The target here is guanyl-specific ribonuclease T1, a small fungal enzyme that cuts RNA after guanosine. The binder is a nanobody, numbered straight along its chain rather than by an antibody scheme. Every structure and every outcome below comes from a prediction model; nothing has been tested at the bench.

Target sequence: DTATCGKVFYSASAVSAASNAACNYVRAGSTAGGSTYPHVYNNYEGFRFKGLSKPFYEFPILSSGKTYTGGSPGADRVVINGQCSIAGIITHTGASGNAFVACGGT

Starting design: QVQLVESGGGLVQAEGSLRLSCLVSGDISSFLFMGWYRQAPGKQREFVARINYFGIIKYADSVRGRFTISKDNSKKTLYLQMGSLQPEDTAVYYCRLLHEGDYWGQGTQVTVSS

Backbone model:
Amino acid sequence: DTATCGKVFYSASAVSAASNAACNYVRAGSTAGGSTYPHVYNNYEGFRFKGLSKPFYEFPILSSGKTYTGGSPGADRVVINGQCSIAGIITHTGASGNAFVACGGT
Amino acid sequence: QVQLVESGGGLVQAEGSLRLSCLVSGDISSFLFMGWYRQAPGKQREFVARINYFGIIKYADSVRGRFTISKDNSKKTLYLQMGSLQPEDTAVYYCRLLHEGDYWGQGTQVTVSS
């Protein structure tokens, strides 16, 4: 799976790397560096994550291609569930306030 | 709005026991972790114990074997059972919930006299 969030393109390997990092943190019950990521994503926006059950967690995916280890999270997130399945890729880019829209190509 | 309210602190003699409770006003059916932290006078806040959504528990080395964290989802309560208490356990104890946000209680004082 690839994703385009605004003008930022993410390769399948970038998406996979971010989701795997999120999964490791979720299983450990820990966060990256001194951040609050990953954390529960409530899905108030109503995205369809067909076949997947909550809890959902959001974790940054960085335009640099590096795995997030703390610091500024940027606008883009991978969403996984408690079984570490990728639910979606979402972004603040193009959304109002703290809301999300789905990234394209997913 | 999630609110956390700690209770159960107090004065106890060394080698004694206390049970702290943290009542959560919101739904705790999903979360990343819940935990306890403490801050002694003049010191930085330090990790004590946490439990994640799947029941995996971690303790600080200084409390391992003496403290037990648990939760009761039906009562929306996180517990810290503290045994073999020593004067160096004296601190304000804080409950923490990492959900969609990072929530902290106001703290409860534990004082262990020698």
């Amino acid at each position: 799976d690839t994703a385009t969030c605004g003008k930022v393109f993410y390769s399948a390997s970038a998406v996979s790397a971010a989701s795997n990092a999120a999964c490791n943190y979720v299983r450990a019950g820990s966060t990256a560096g001194g951040s609050t990521y990953p954390h529960v994503y409530n899905n108030y926006e109503g995205f369809r994550f067909k076949g997947l059950s909550k809890p959902f967690y959001e974790f940054p995916i960085l335009s640099s291609g590096k795995t997030y280890t703390g610091g500024s999270p940027g606008a883009d997130r991978v969403v996984i569930n408690g079984q570490c399945s990728i639910a979606g890729i979402i972004t603040h880019t193009g959304a109002s306030g703290n809301a999300f829209v789905a990234c394209g190509g997913t | 709005q999630v609110q956390l309210v700690e209770s159960g602190g107090g004065l106890v003699q060394a080698e004694g026991s206390l049970r702290l409770s943290c009542l959560v006003s919101g739904d705790i059916s999903s979360f990343l972790f819940m935990g306890w932290y403490r801050q002694a006078p003049g010191k930085q806040r330090e990790f004590v114990a946490r439990i994640n959504y799947f029941g995996i528990i971690k303790y600080a080395d200084s409390v391992r074997g003496r403290f037990t964290i648990s939760k009761d989802n039906s009562k929306k309560t996180l517990y810290l059972q503290m045994g073999s208490l020593q004067p160096e356990d004296t601190a304000v104890y804080y409950c923490r919930l990492l959900h969609e946000g990072d929530y902290w209680g106001q703290g409860t004082q534990v004082t262990v006299s020698s």

The starting design sits on a patch made from the end of a target helix (V26 to A28), the loop after it (G29 to T31), a second loop (T36 to N42), and P55, Y57 and G82 nearby. All three binder loops take part. In CDR1, S30 packs against the target's P55, the backbone of F31 hydrogen-bonds to Y57, and L32 nestles among V26, P38 and Y57. In CDR2, the side chains of R50 and N52 hydrogen-bond to the target's backbone around R27 to G29, while Y53 rests on P55 and F54 on G82. In CDR3, L98 and D102 pack against T36, H99 pairs backbone to backbone with V40, and E100 hydrogen-bonds to H39 through its backbone.

Each step below is compared with the working design, meaning the best one so far.

## Step 1: H99→Y

This CDR3 replacement is predicted to be helpful, and it joins the working design. H99 pairs with the target's V40 through its backbone and also packs on it; Y99 does both as well. Since the contacts look the same, they don't account for the gain. Tyrosine's larger aromatic side chain may simply cover V40 better.

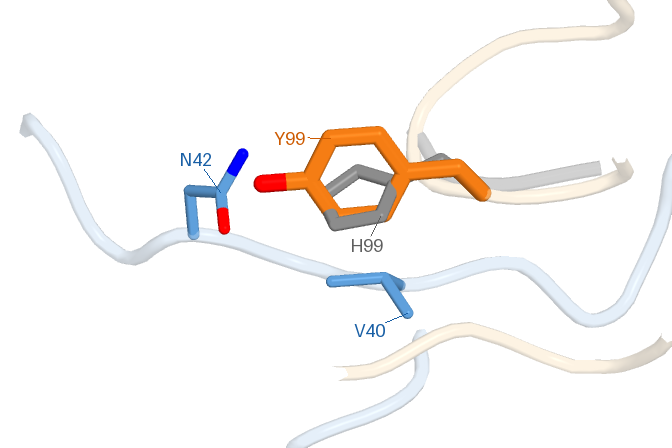
H99→Y in close-up, with the old side chain in gray, the new one in orange and the target's V40 and N42 in blue. In every panel, a dashed line is a polar contact in that particular model; the text follows the consensus of the predictions, so the two can differ.

## Step 2: S30→M

Predicted affinity decreases sharply with this CDR1 replacement, so S30 stays. Serine packs on the target's P55. Methionine keeps that contact and adds K54, while the binder's F54 picks up V26. More contact with a worse outcome is not something the list explains; perhaps the spot has little room for a longer side chain.

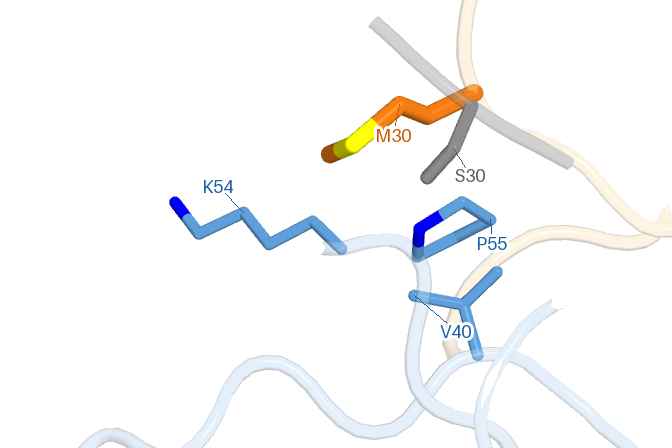
S30→M in close-up, with the target's V40, K54 and P55.

## Step 3: Y53→W

In CDR2, this replacement is expected to be harmless: binding comes out about the same, and the working design keeps Y53. The tyrosine packs on the target's P55, whereas W53 makes only light contact with P55 and Y57. Both side chains are large and aromatic, which may be why the change matters so little.

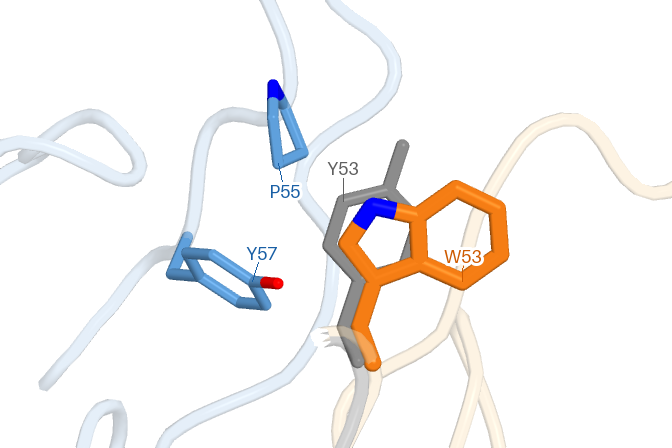
Y53→W in close-up, with the target's P55 and Y57.

## Step 4: F31→L

This one is expected to hurt badly, and F31 is kept. The phenylalanine's listed contact is a hydrogen bond from its backbone to the target's Y57. With L31, the backbone of S30 makes that bond instead, and L31 itself only grazes V40. The neighbors change too: L32 and F33 lose their packing on G29, N52 loses its hydrogen bond to the backbone of R27, and F54 gains V26. Leucine is smaller and has no aromatic ring, so it may not hold the loop in the same position.

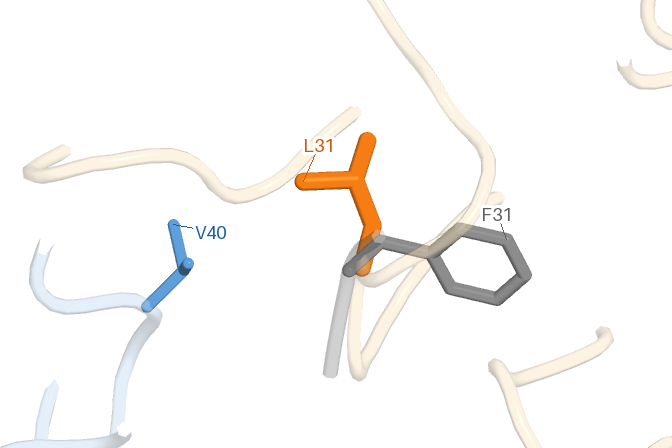
F31→L in close-up, with the target's V40.

## Step 5: L32→I

The isoleucine version is predicted to bind much more weakly, so L32 remains. In the working design L32 packs on the target's V26, G29, P38 and Y57. I32 keeps the last three and gains H39, but loses V26. The two side chains are equally greasy and the same size, so the difference probably lies in their shape.

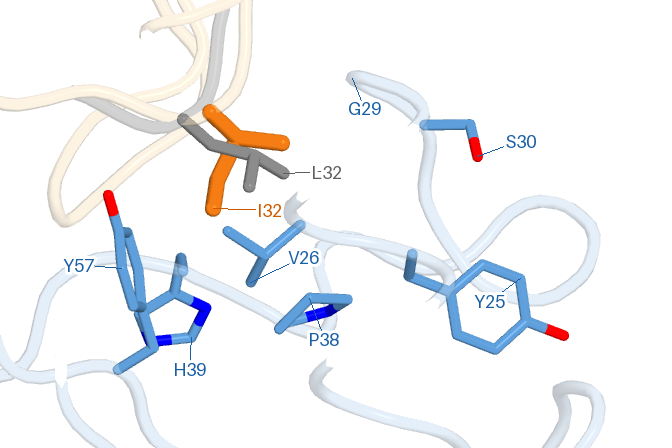
L32→I in close-up, with the target's Y25, V26, G29, S30, P38, H39 and Y57.

## Step 6: F33→W

Tryptophan here is expected to make a far weaker binder, and F33 is retained. F33 packs on the target's G29. W33 still does, and its side chain adds a hydrogen bond to the backbone of G29, yet the neighboring L32 loses its own contact with that glycine. The larger side chain may be crowding L32.

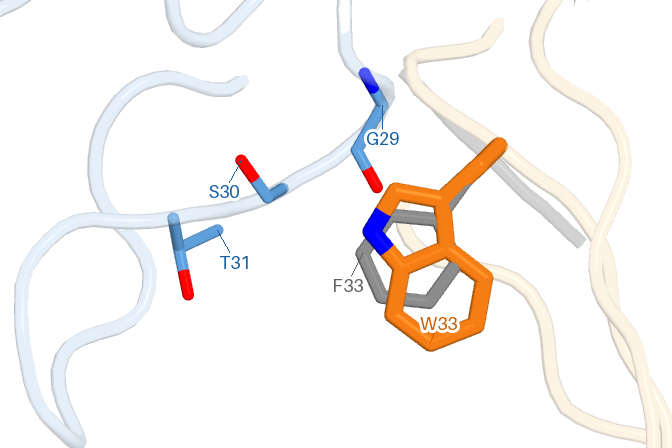
F33→W in close-up, with the target's G29, S30 and T31.

## Step 7: L32→G

Cutting this side chain away is predicted to be very harmful, and the working design is unchanged. L32 touches the target's V26, G29, P38 and Y57. The model doesn't place the glycine variant with confidence, so its contacts can't be read. Glycine has no side chain with which to fill that greasy spot, which is the likely problem.

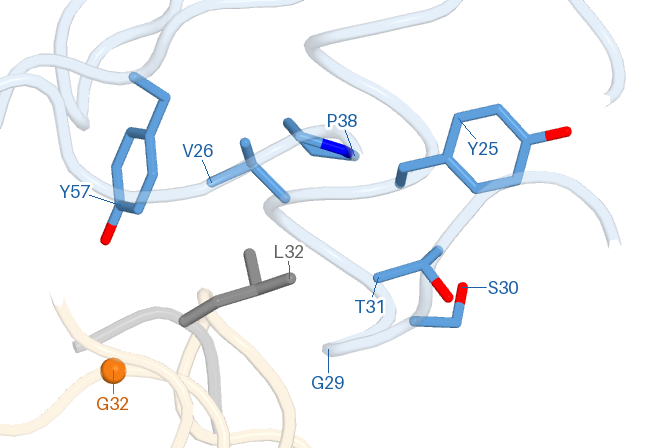
L32→G in close-up, the variant laid onto the earlier design's pose, with the target's Y25, V26, G29, S30, T31, P38 and Y57.

## Step 8: F54→I

Predicted affinity falls a long way with this CDR2 replacement, so F54 stays. The phenylalanine packs on the target's G82. The isoleucine variant has no reliable placement, so there are no new contacts to compare. Isoleucine is greasy too, but smaller and not aromatic, and it may cover this surface less well.

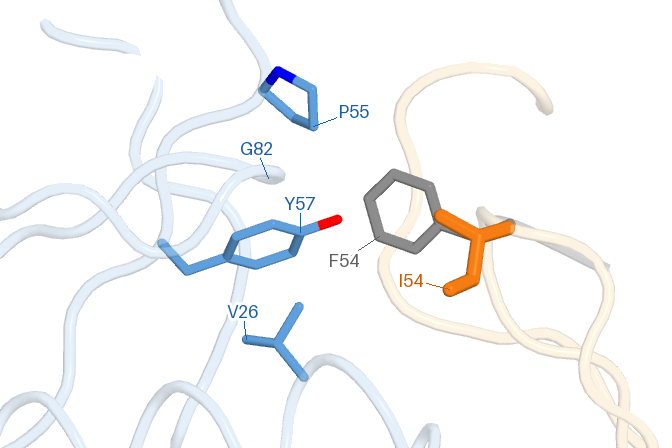
F54→I in close-up, the variant laid onto the earlier design's pose, with the target's V26, P55, Y57 and G82.

## Step 9: L98→V

In CDR3, this replacement is predicted to be harmful, though less so than many large losses, and L98 is kept. L98 packs on the target's T36 and H39. V98 makes only faint contact with T31, P38 and H39, and L32 loses its packing on G29. Valine is shorter, so it probably can't reach as far.

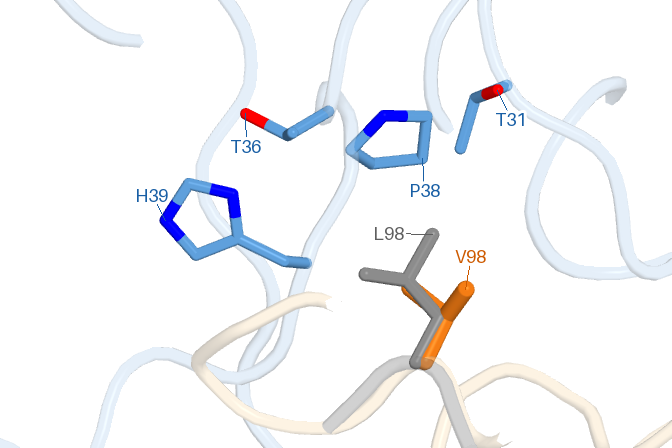
L98→V in close-up, with the target's T31, T36, P38 and H39.

## Step 10: S30→R

Arginine at this CDR1 position is expected to hurt a great deal, and S30 stays once more. Serine's contact is with the target's P55; the arginine variant isn't placed confidently enough to say what replaces it. As with methionine in step 2, a much larger side chain may not suit this spot.

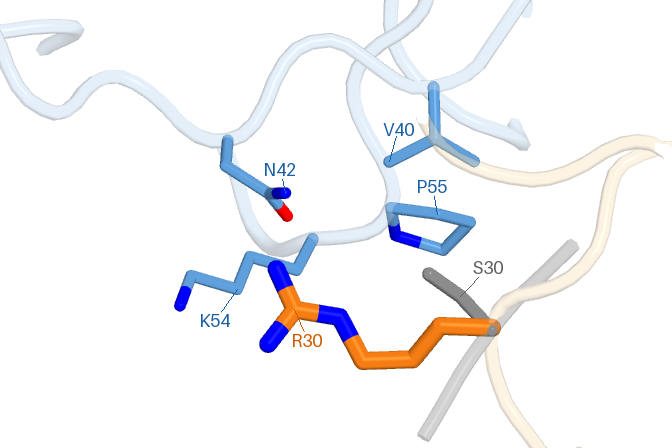
S30→R in close-up, the variant laid onto the earlier design's pose, with the target's V40, N42, K54 and P55.

## Step 11: N52→M

This replacement is predicted to bind far more weakly, leaving N52 in place. The asparagine side chain hydrogen-bonds to the target's backbone at V26 and R27. The methionine variant has no trustworthy pose, so the fate of those bonds isn't known. Methionine is longer and nonpolar, and either property could be a poor match for this spot.

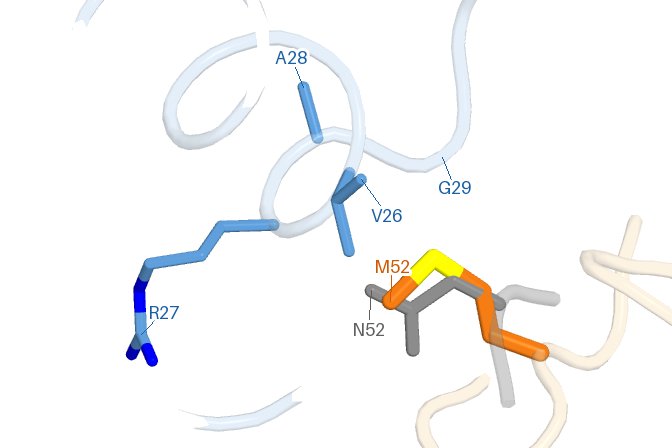
N52→M in close-up, with the target's V26, R27, A28 and G29.

## Step 12: F31→Y

Swapping one aromatic for another is predicted to be harmless, with no clear change in binding; the working design keeps F31. The hydrogen bond from the backbone of residue 31 to the target's Y57 is present before and after. Unlike the leucine of step 4, tyrosine keeps the aromatic ring, and that may be what counts.

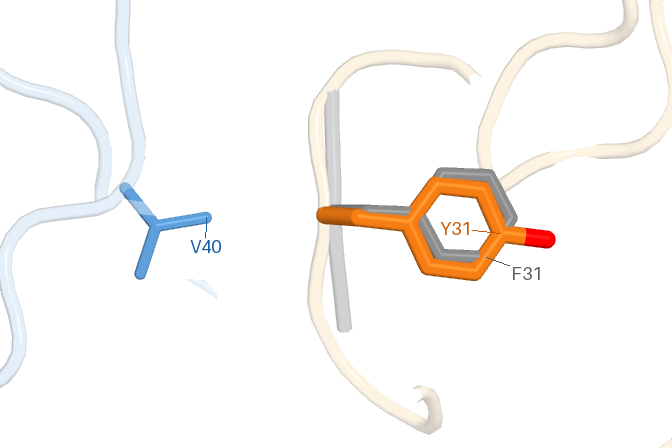
F31→Y in close-up, with the target's V40.

## Step 13: D102→L

Here the variant is expected to be a much weaker binder, and D102 is kept. The aspartate packs on the target's T36 from CDR3. With leucine the predicted pose isn't dependable, so the contacts say little about the cause. Leucine trades a charged side chain for a greasy one, which may not suit the surroundings.

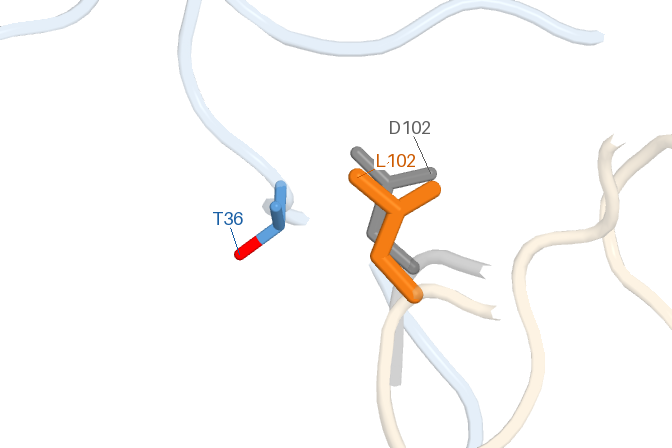
D102→L in close-up, with the target's T36.

## Step 14: I56→V

This small CDR2 replacement is expected to help, and V56 enters the working design alongside Y99. I56 makes only a light contact with the target's R27, and so does V56. Nothing in the contacts explains the improvement. Valine is slightly smaller, and that may ease the fit.

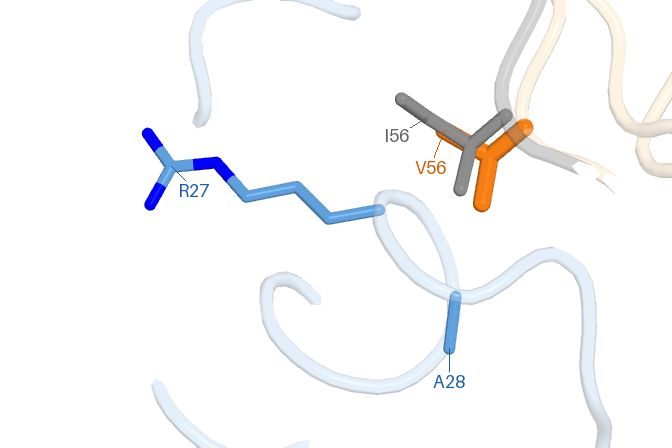
I56→V in close-up, with the target's R27 and A28.

## Step 15: F33→L

Leucine at this position is predicted to be strongly harmful, so F33 stays. F33 packs on the target's G29, while L33 only brushes G29 and S30. The smaller, non-aromatic side chain probably leaves this surface poorly covered.

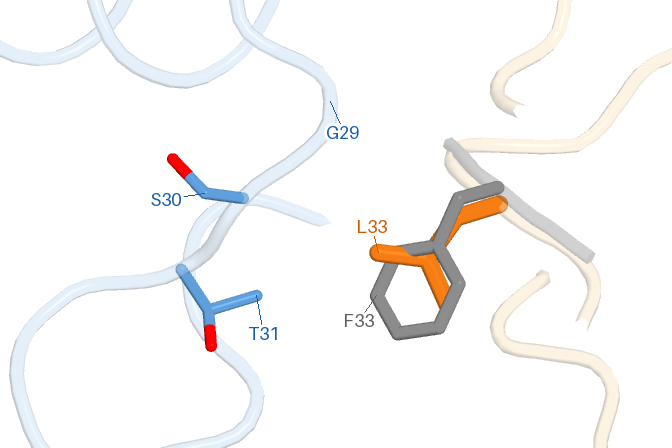
F33→L in close-up, with the target's G29, S30 and T31.

## Step 16: F33→W

This is the replacement from step 6, now made with V56 present, and again it is expected to bind far more weakly. F33 remains. W33 packs on the target's G29 as F33 does, this time without the extra hydrogen bond, and L32 again loses G29. Crowding by the larger side chain remains a reasonable guess.

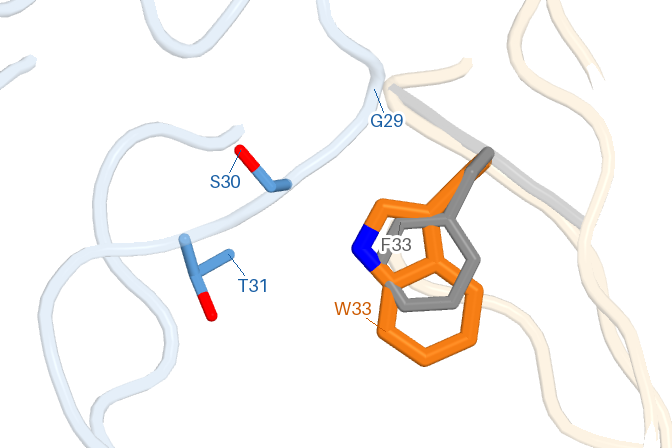
F33→W in close-up, made in the later working design, with the target's G29, S30 and T31.

## Step 17: N52→S

Serine is predicted to bind more tightly here, and S52 is carried forward with Y99 and V56. On paper it gives something up: N52's hydrogen bonds to the target's backbone at V26 and R27 disappear, and its packing on G29 fades to a light touch. In return, V56 now packs on A28. The smaller serine may let that part of CDR2 settle closer.

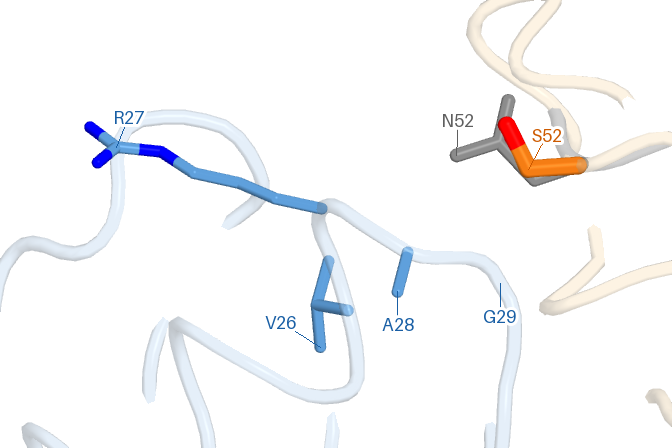
N52→S in close-up, with the target's V26, R27, A28 and G29.

## Step 18: L32→Y

Predicted affinity decreases with tyrosine, so L32 stays. Y32 gains a good deal: side-chain hydrogen bonds to the target's backbone at Y25, V26 and S30, and packing on S30, T31 and H39 as well as V26, P38 and Y57. But F31 loses its backbone hydrogen bond to Y57, and F33 its packing on G29. The bulkier side chain may be pushing its neighbors out of place.

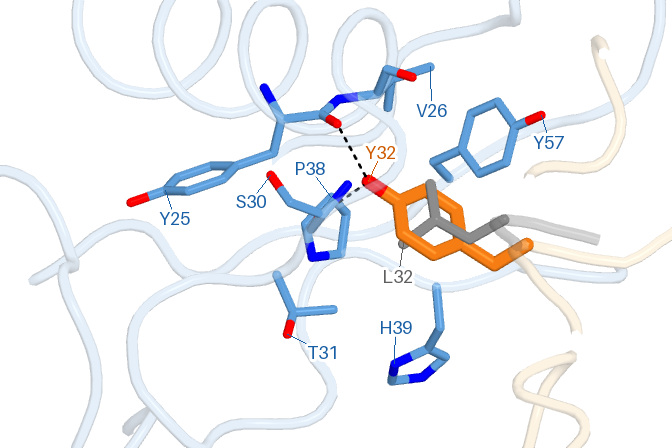
L32→Y in close-up, with the target's Y25, V26, S30, T31, P38, H39 and Y57.

## Where it ends up

The best design overall carries H99→Y, I56→V and N52→S, and it is predicted to be a much stronger binder than the starting design.

Final design: QVQLVESGGGLVQAEGSLRLSCLVSGDISSFLFMGWYRQAPGKQREFVARISYFGVIKYADSVRGRFTISKDNSKKTLYLQMGSLQPEDTAVYYCRLLYEGDYWGQGTQVTVSS

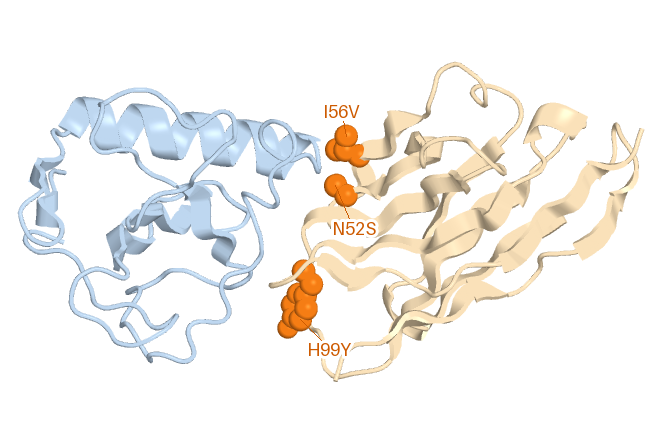
The whole final complex, with the target in pale blue, the binder in pale orange and the side chains that differ from the start as orange spheres.

## What this target wants from a binder

The predictions favor a greasy, closely fitted CDR1. Position 32 wants leucine, set among the target's V26, G29, P38 and Y57; isoleucine, glycine and tyrosine all do worse. Position 33 wants phenylalanine against G29, since both smaller leucine and larger tryptophan cost a lot. Position 31 accepts phenylalanine or tyrosine but not leucine, and position 30, beside P55, favors small serine over methionine or arginine.

In CDR2, an aromatic residue at 53 suits P55, and phenylalanine at 54 is favored over isoleucine. Small side chains do well at 52 and 56, near the helix end. Serine at 52 beats asparagine despite losing hydrogen bonds, while methionine is strongly disfavored. R50 hydrogen-bonds to the backbone of G29 in the final model, but no replacement tests it.

In CDR3, tyrosine at 99 is favored beside V40, leucine at 98 is favored over valine near T36 and H39, and aspartate at 102 is favored over leucine.

The things to avoid are extra bulk at 30 and 33, trimming at 32, 33 and 98, and judging a replacement by its number of contacts. M30 and Y32 both gain contacts and are still predicted to bind more weakly.